The target is a Suppressor of fused-like domain-containing protein from Neisseriaceae, or possibly one domain of it: MINHIEKYTGTISHGSKSDSGSQYKLNIAAIPSSPNRDLKTYITLGLSKYNLNYKSRFEILFVCSLKYDENQIFPFLRWLAETIIENKKILLRGQVIYLPRSIVDSTKMDALYVSAPFYFDDDFQVCYGEHYNIVFPLLVPLYKQEAEWVEKKGWNAFEQFLLDNEVDNLSDMNRKPFAW

The starting design is a 68-residue minibinder: SSTPRERLQRSHEAAKLVRLIEKMTDEEGKKLIRELMKKLGEGVVLRAYQLATPDNRYVDLLDEVLAS

This is the structural model for those sequences.
Amino acid sequence: MINHIEKYTGTISHGSKSDSGSQYKLNIAAIPSSPNRDLKTYITLGLSKYNLNYKSRFEILFVCSLKYDENQIFPFLRWLAETIIENKKILLRGQVIYLPRSIVDSTKMDALYVSAPFYFDDDFQVCYGEHYNIVFPLLVPLYKQEAEWVEKKGWNAFEQFLLDNEVDNLSDMNRKPFAW
Amino acid sequence: SSTPRERLQRSHEAAKLVRLIEKMTDEEGKKLIRELMKKLGEGVVLRAYQLATPDNRYVDLLDEVLAS
Repeated sequence: MINHIEKYTGTISHGSKSDSGSQYKLNIAAIPSSPNRDLKTYITLGLSKYNLNYKSRFEILFVCSLKYDENQIFPFLRWLAETIIENKKILLRGQVIYLPRSIVDSTKMDALYVSAPFYFDDDFQVCYGEHYNIVFPLLVPLYKQEAEWVEKKGWNAFEQFLLDNEVDNLSDMNRKPFAW
Repeated sequence: SSTPRERLQRSHEAAKLVRLIEKMTDEEGKKLIRELMKKLGEGVVLRAYQLATPDNRYVDLLDEVLAS
């Protein structure tokens, strides 16, 4: 798995390790200059060890601008991954996730869209294993109102809107809310 | 190489087709998967794998096509 991640997303530079008191053994890796020099990619390492009563296993991706505080991103992703394990939540493309608070203090965004990992080469999407495959859903930060719109109009309409308007700022957690 | 928008476009079209498979028999679904492999290339279809259905039916049909 690590070789697959580093081949397509970049070299892991550092991360957040679970402490000795944690119920779940998983780390959050940080990959700088990924997918480009202005962005950073975060990925879970170890979520895929937990069976969520689904055929595929998961490691989640989060991509944002370098300006956002990684000391708030790490606990956010850890909380999210542990919540996924606890509730056995399957991550399906097109889902939205409502958060109990903003992702970090410097944004009002408090929702996520579950997407294909379109920042990276198509060959990244699946890591094939002997006993199970690992897939890499990308969590796209949204405003709550945008998540409600996705639920009302459907994920197909949302992705079509992104394509038709050539949206290229989904990693900016202070971008202007979509008006559609 | 392709752009993020081009990757999203390919993945979006594949996901729409996976949703159509939910309305098909297994044999109709496998036929559609084979035709997409011919038209778009095997690599594109394999990489369009995402969690489009709760029951993994796309994955099961894809595995059956690859085994044949």

The site has two neighbouring parts. Binder helix 1 lies against target Phe118, Trp155 and Leu163, while helix 3 and the residues after it reach target Val135 and the loops carrying Tyr54 and Arg93. Every structure and outcome here is a computational prediction, with no experimental measurement behind it.

What happens when Arg47Val, Leu51Met and Pro54Met enter the binder together? Arg47 forms a salt bridge with target Asp123, Leu51 touches target Val135 and shares a backbone hydrogen bond with Arg93, and Pro54 rests on target Leu92.

Result: The mutant scores about level with the starting design, which stays in place. Val47 meets target Gln125, Met51 lies against target Arg93, and Met54 grazes target Tyr54. Gains and losses may cancel.

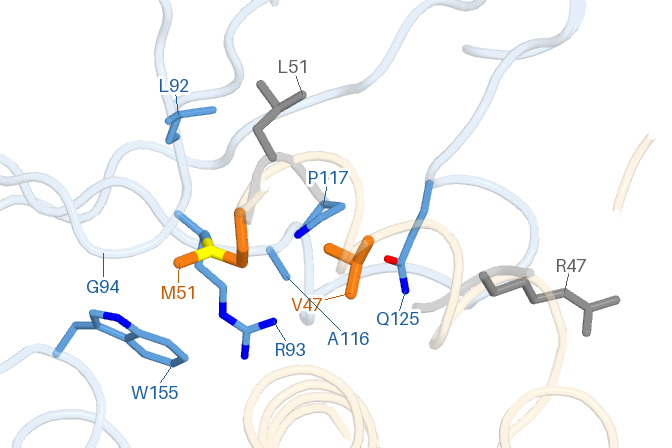
Leu51Met and Arg47Val, with old side chains in gray, new ones in orange, and target residues including Arg93 and Gln125 in blue. The close-ups each come from a single predicted structure, whose polar contacts are dashed; the discussion ignores those that don't recur across predictions.

How does Leu51Asn fare, putting a polar side chain where leucine touches target Val135?

Result: There is little change from the start. Asn51 only brushes target Gln125 and lacks the backbone bond to Arg93, suggesting that leucine contributes little in this setting.

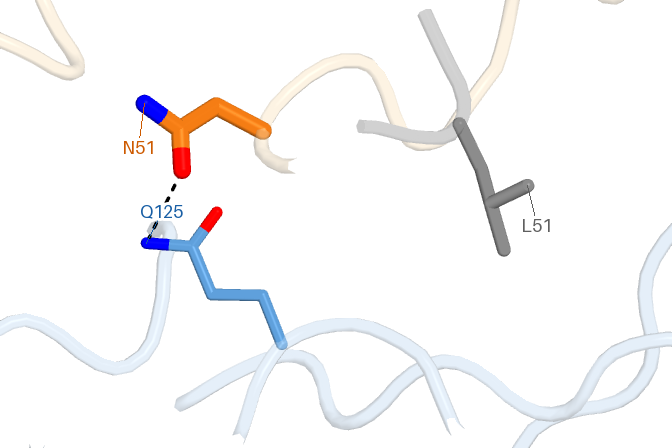
Leu51Asn near target Gln125, with the old binder overlaid on the new pose.

What about Ala15Arg, Arg19Asn and Tyr49Phe? On helix 1, Ala15 touches target Arg93 and Trp155, and Arg19 also meets Trp155. Tyr49, on helix 3, has no steady partner.

Result: This combination also scores on a par with the start. Arg15 keeps alanine's partners, Asn19 hydrogen-bonds to target Asn156, and Phe49 stays unengaged. Binder Gln50 gains a bond to target Tyr128 while Pro54 leaves target Leu92, perhaps an even trade.

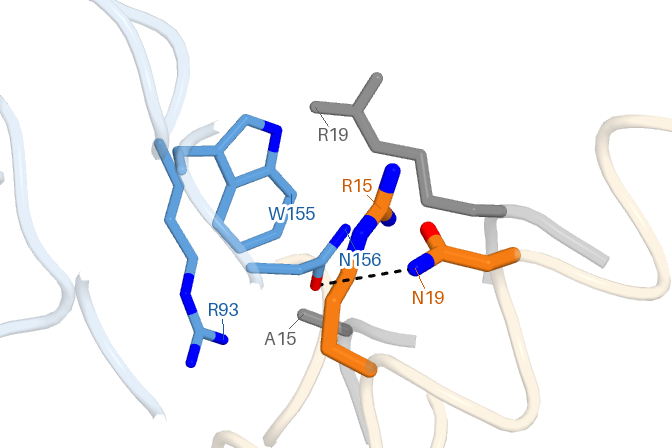
Ala15Arg and Arg19Asn beside target Arg93, Trp155 and Asn156.

Does Thr53Phe matter, at a binder loop position that only skims target Leu92?

Result: The design scores about as before. The ring contacts target Ala116, Pro117, Gln125, Val135, Phe136 and Pro137, a largely nonpolar patch. The contacts do not explain why covering it brings no gain.

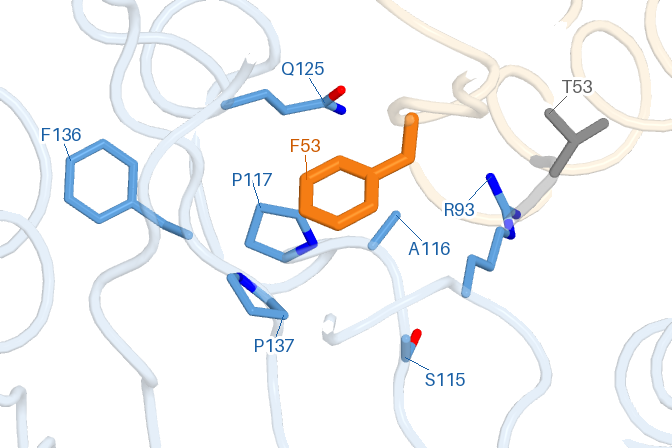
Thr53Phe near target Ala116, Pro117 and Pro137, with the old binder overlaid on the new pose.

And Thr53Ile with Pro54Arg, replacing two loop residues that lie by target Leu92?

Result: The pair roughly ties with the start. Both new residues hydrogen-bond through their backbones to target Tyr54, and Arg54 keeps the contact with Leu92. The loop seems to accept varied side chains.

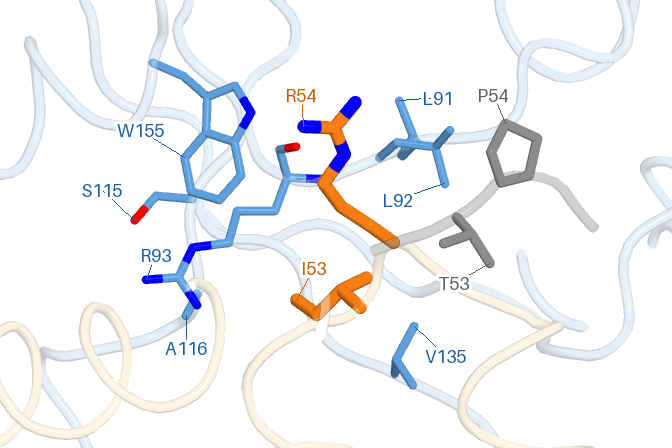
Thr53Ile and Pro54Arg near target Leu92 and Arg93, with the old binder overlaid on the new pose.

What comes of Tyr49Met with Thr53Tyr? Of the old residues, only Thr53 has a contact, its light one with target Leu92.

Result: The mutant scores neither above nor below the start, which remains the best design so far. Tyr53 lies against target Arg93, Ala116, Val135 and Pro137, while Met49 finds no partner. Binder Pro54 loses target Leu92, which may offset the added contact.

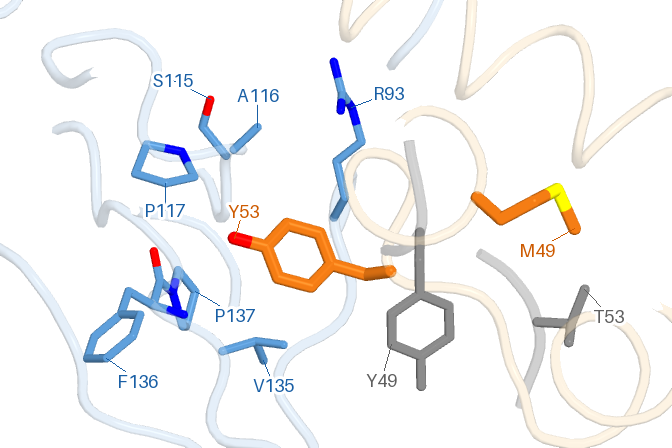
Thr53Tyr and Tyr49Met with target Arg93, Val135 and Pro137, the old binder overlaid on the new pose.

How do Arg7Met, Lys16Val and Arg47Phe perform together? Arg7 hydrogen-bonds to the backbone of target Phe118, Tyr119 and Phe120. Lys16 grazes target Trp155, Asn156 and Gln160, and Arg47 pairs with target Asp123.

Result: This mutant scores above the start, and all three substitutions carry forward. The binder shifts, and Phe47 settles against target Ser115, Ala116, Pro117, Gln125, Val135 and Pro137. Met7 touches target Phe118 and Asp122 without arginine's bonds, and Val16 stays peripheral. Burying the ring is a plausible source of the gain, though no mutant isolates it.

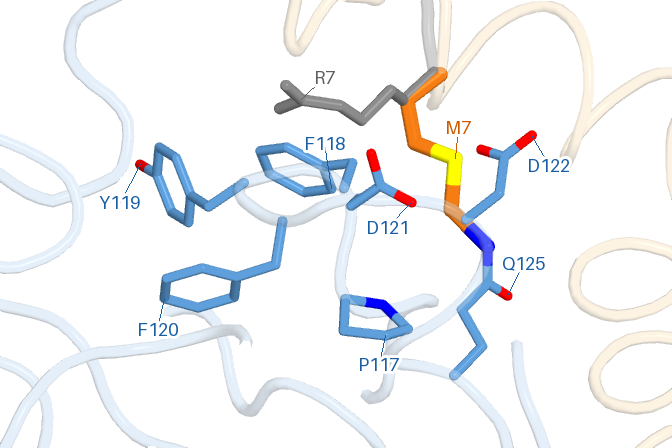
Arg7Met beside target Phe118, Tyr119, Phe120 and Asp122.

What does Leu51Met do alone in this design? Leucine now touches target Val135 and Pro137 and bonds to the backbone of Arg93.

Result: It scores far above the best design so far and is kept. Met51 retains those contacts and adds target Leu91 and Leu92. Elsewhere, target Asp122 trades its salt bridge with binder Arg10 for bonds to the backbone of binder Gly43 and Val44. The longer, flexible side chain probably fits this nonpolar surface better. It brought no gain alongside Val47 and Met54, so its value appears to depend on its neighbours.

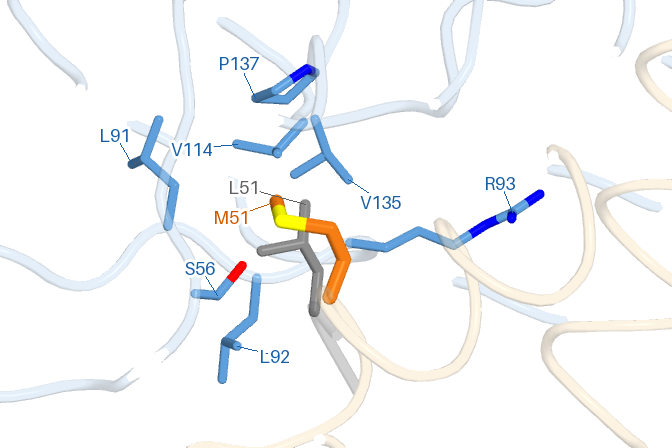
Leu51Met among target Leu91, Leu92, Arg93, Val135 and Pro137.

What follows from Ser2Gly and Phe47Tyr? Ser2 has no steady contact, while Phe47 covers the patch around target Pro117 and Val135.

Result: The pair scores far below the best design so far. Tyr47 hydrogen-bonds to the backbone of target Ser115 but loses Pro137, and Gly2 remains free. Binder Glu42, Gly43 and Val44 also lose hydrogen bonds. Accommodating a hydroxyl in this patch may be costly, although the glycine could contribute.

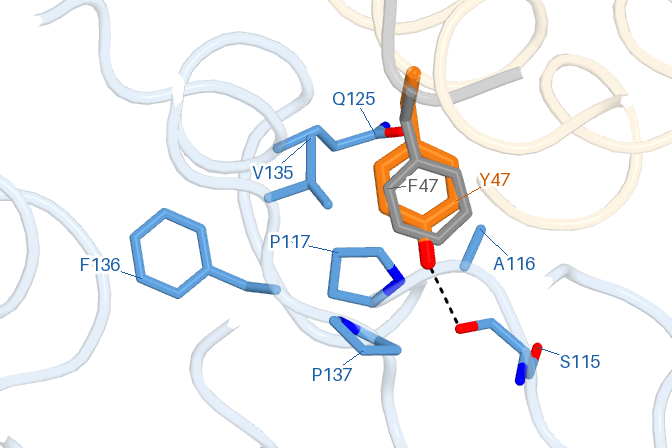
Phe47Tyr beside target Ser115, Pro117, Val135 and Pro137.

Where do Gln9Tyr, Leu46Ile and Pro54Trp lead? Gln9 touches target Leu163, Leu46 rests on target Val126 and Tyr128, and Pro54 skims target Tyr54, Ile90 and Leu92.

Result: The mutant falls far below the best design so far. It cannot be placed reliably on the target, so contacts offer no explanation. Added bulk or a branched isoleucine in the helix could be responsible.

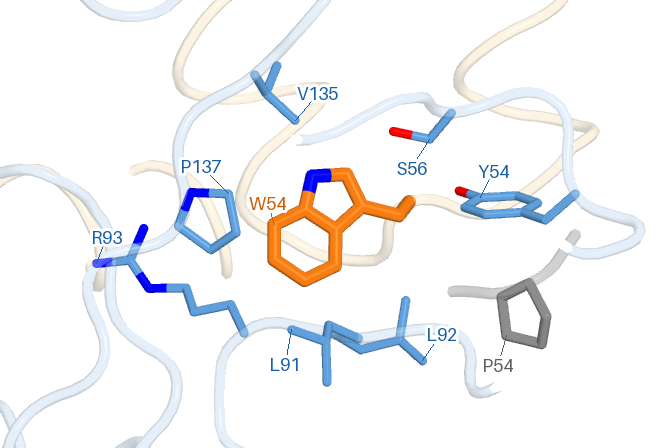
Pro54Trp near target Tyr54 and Leu92, with the mutant overlaid on the earlier design's pose.

How does the binder respond to Met7Phe, where methionine touches target Phe118, Asp121 and Asp122?

Result: This single substitution scores far below the best design so far. Phe7 meets target Phe118, Asp122 and Gln125. Among other rearrangements, binder Leu8 loses target Leu162 and binder Glu42 loses target Tyr128. A rigid ring may fit poorly beside this polar stretch.

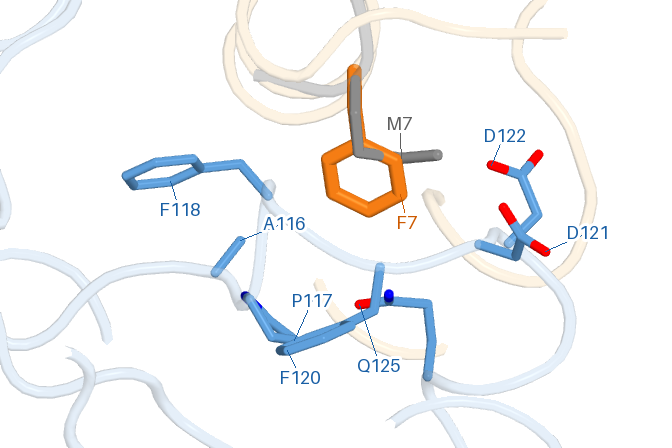
Met7Phe near target Phe118, Asp122 and Gln125.

What does the charge reversal Glu42Lys do? On helix 3, Glu42 hydrogen-bonds to target Tyr128 and, through its backbone, to Asp122.

Result: It scores about level with the best design so far and is not kept. Lys42 holds only the backbone bond, suggesting that the link to target Tyr128 is dispensable.

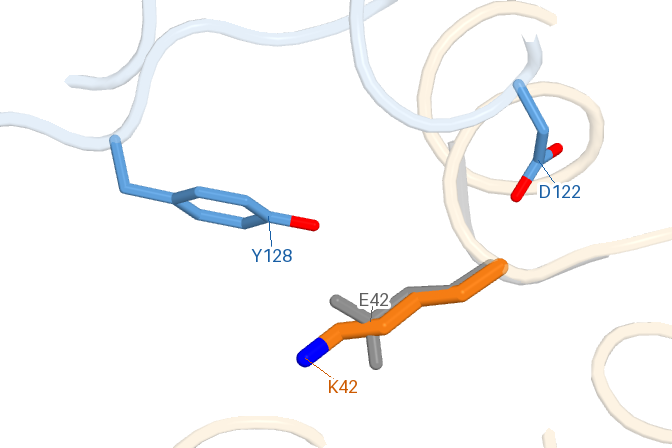
Glu42Lys beside target Asp122 and Tyr128.

What if Met7Ser puts a small polar residue where methionine meets target Phe118, Asp121 and Asp122?

Result: The two versions score much alike, so methionine stays. Ser7 still touches target Phe118 and hydrogen-bonds to Asp122. That polar contact may make up for the smaller surface.

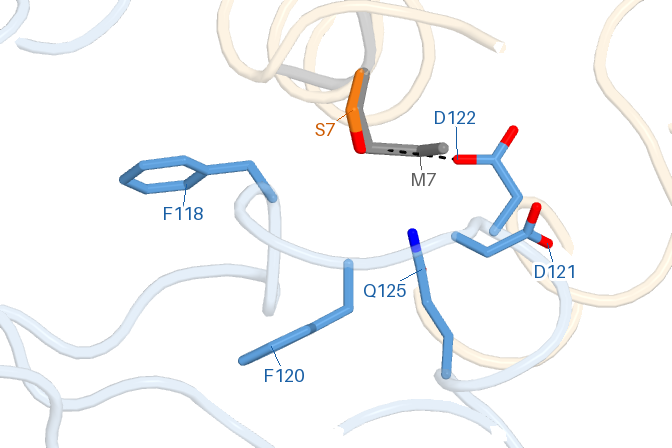
Met7Ser near target Phe118 and Asp122.

Does Glu42Ile make a difference, given glutamate's bonds to target Asp122 and Tyr128?

Result: Hardly any, and the best design so far stands. Ile42 loses both bonds and only brushes those residues, further evidence that this position contributes little.

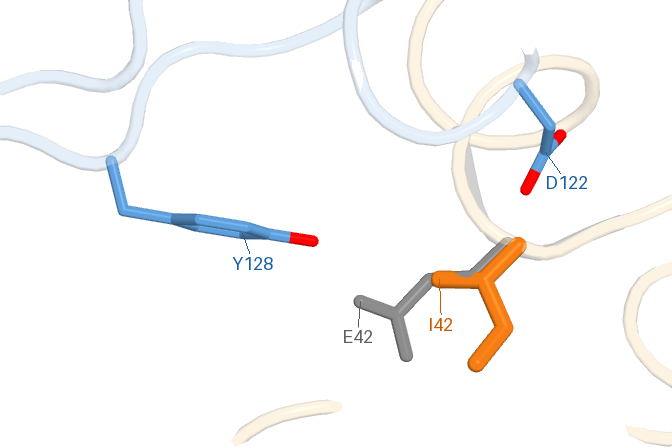
Glu42Ile beside target Asp122 and Tyr128.

What is the effect of His12Gln, Gly41His and Phe47His? His12 hydrogen-bonds to target Asn156 and Glu159 and touches Leu163. Gly41, in a loop, grazes target Asp122, and Phe47 occupies the nonpolar patch.

Result: Together they score far below the best design so far, and no dependable binding arrangement emerges. A polar ring at 47 may be unfavorable, as the tyrosine mutant suggests, but any of the three could be at fault.

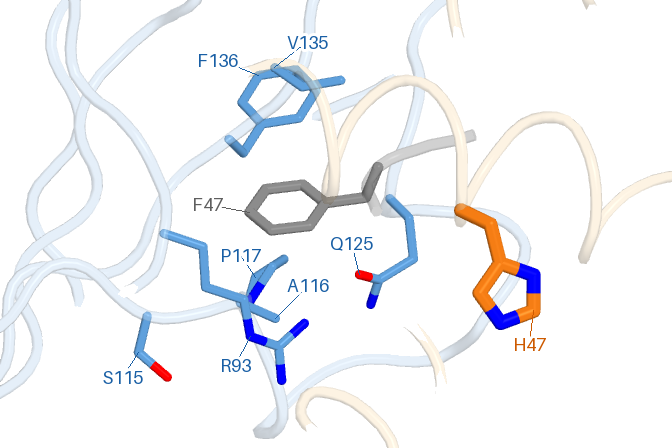
Phe47His near target Ala116, Pro117 and Val135, with the mutant overlaid on the earlier design's pose.

How do Met7Arg and Tyr49Leu compare? Met7 lies against target Phe118, Asp121 and Asp122, while Tyr49 now just reaches target Tyr54.

Result: The mutant scores above the best design so far and replaces it. Arg7 again bonds to the backbone of target Phe118, Tyr119 and Phe120, and binder Arg10 regains its salt bridge with target Asp122. Leu49 has no steady contact. Arginine's hydrogen-bond donors probably suit the exposed backbone carbonyls, though leucine might also help by stabilizing helix 3.

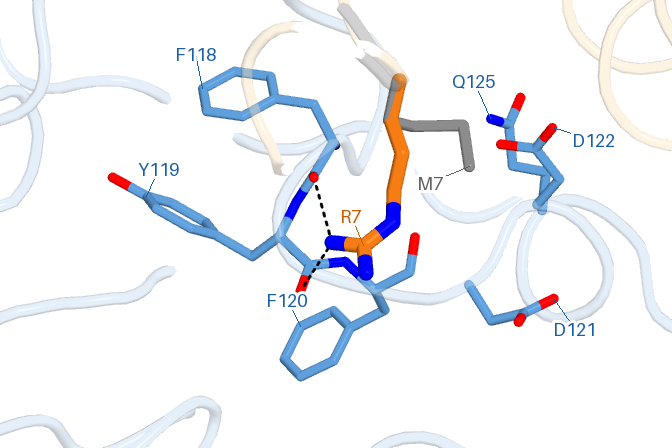
Met7Arg beside target Phe118, Tyr119 and Phe120.

What happens with Arg10Tyr and Ser11Phe on helix 1? Arg10 pairs with target Asp122, and Ser11 bonds to target Arg93 through both backbone and side chain.

Result: This pair lands far below the best design so far. Tyr10 has no lasting partner. Phe11 keeps the backbone bond and presses against target Ala116, Pro117, Phe118 and Gln125. Lost polar contacts, or crowding near binder Phe47, could explain the drop.

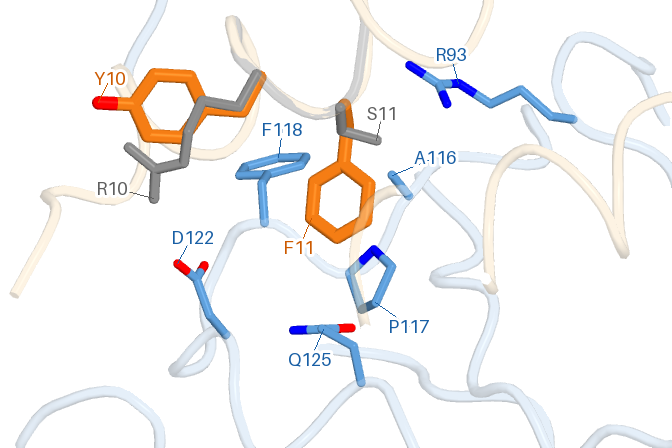
Ser11Phe and Arg10Tyr near target Arg93, Phe118 and Asp122.

What does Gln9Arg change, where glutamine rests on target Leu163?

Result: The mutant scores about even with the best design so far and is set aside. Arg9 keeps the same contact, probably because either side chain can lay its nonpolar stem against leucine.

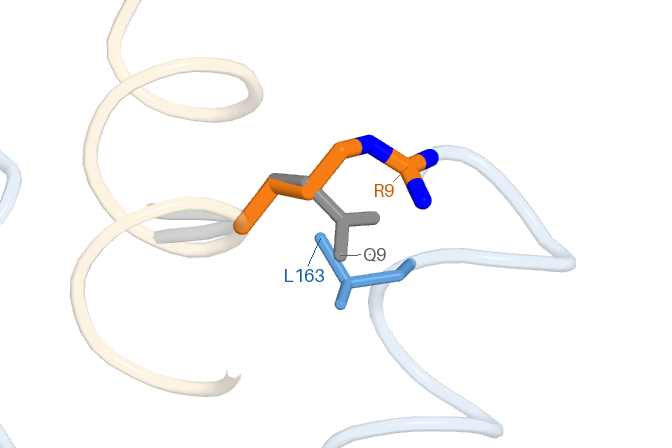
Gln9Arg beside target Leu163.

The best design overall carries Lys16Val, Arg47Phe, Tyr49Leu and Leu51Met, has a confidently predicted interface, and scores far above the start: SSTPRERLQRSHEAAVLVRLIEKMTDEEGKKLIRELMKKLGEGVVLFALQMATPDNRYVDLLDEVLAS

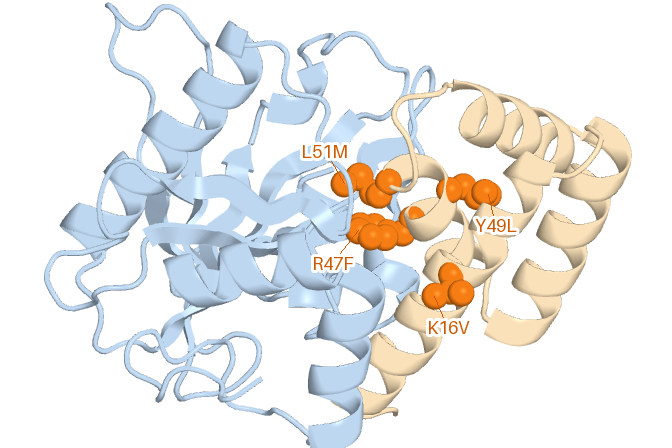
The final complex, with the target in pale blue, the binder in pale orange, and side chains that differ from the start as orange spheres.

For this target, the predictions favor a nonpolar centre on binder helix 3: phenylalanine at 47 against target Ala116, Pro117, Val135 and Pro137, with a flexible methionine at 51 reaching target Leu91 and Leu92. On helix 1, they favor arginine at 7 to bond with the target backbone from Phe118 to Phe120. The best design also keeps binder Leu8 against target Phe118 and Leu163, and the polar residues Arg10, Ser11 and His12 facing target Asp122, Arg93 and Glu159, respectively.

Binder position 42 appears tolerant, as does 53 in the starting design. The predictions argue against phenylalanine at 7. Less certainly, because those substitutions came in groups, they also discourage polar rings at 47, aromatic replacements at 10 and 11, and bulky aromatics at 9 and 54.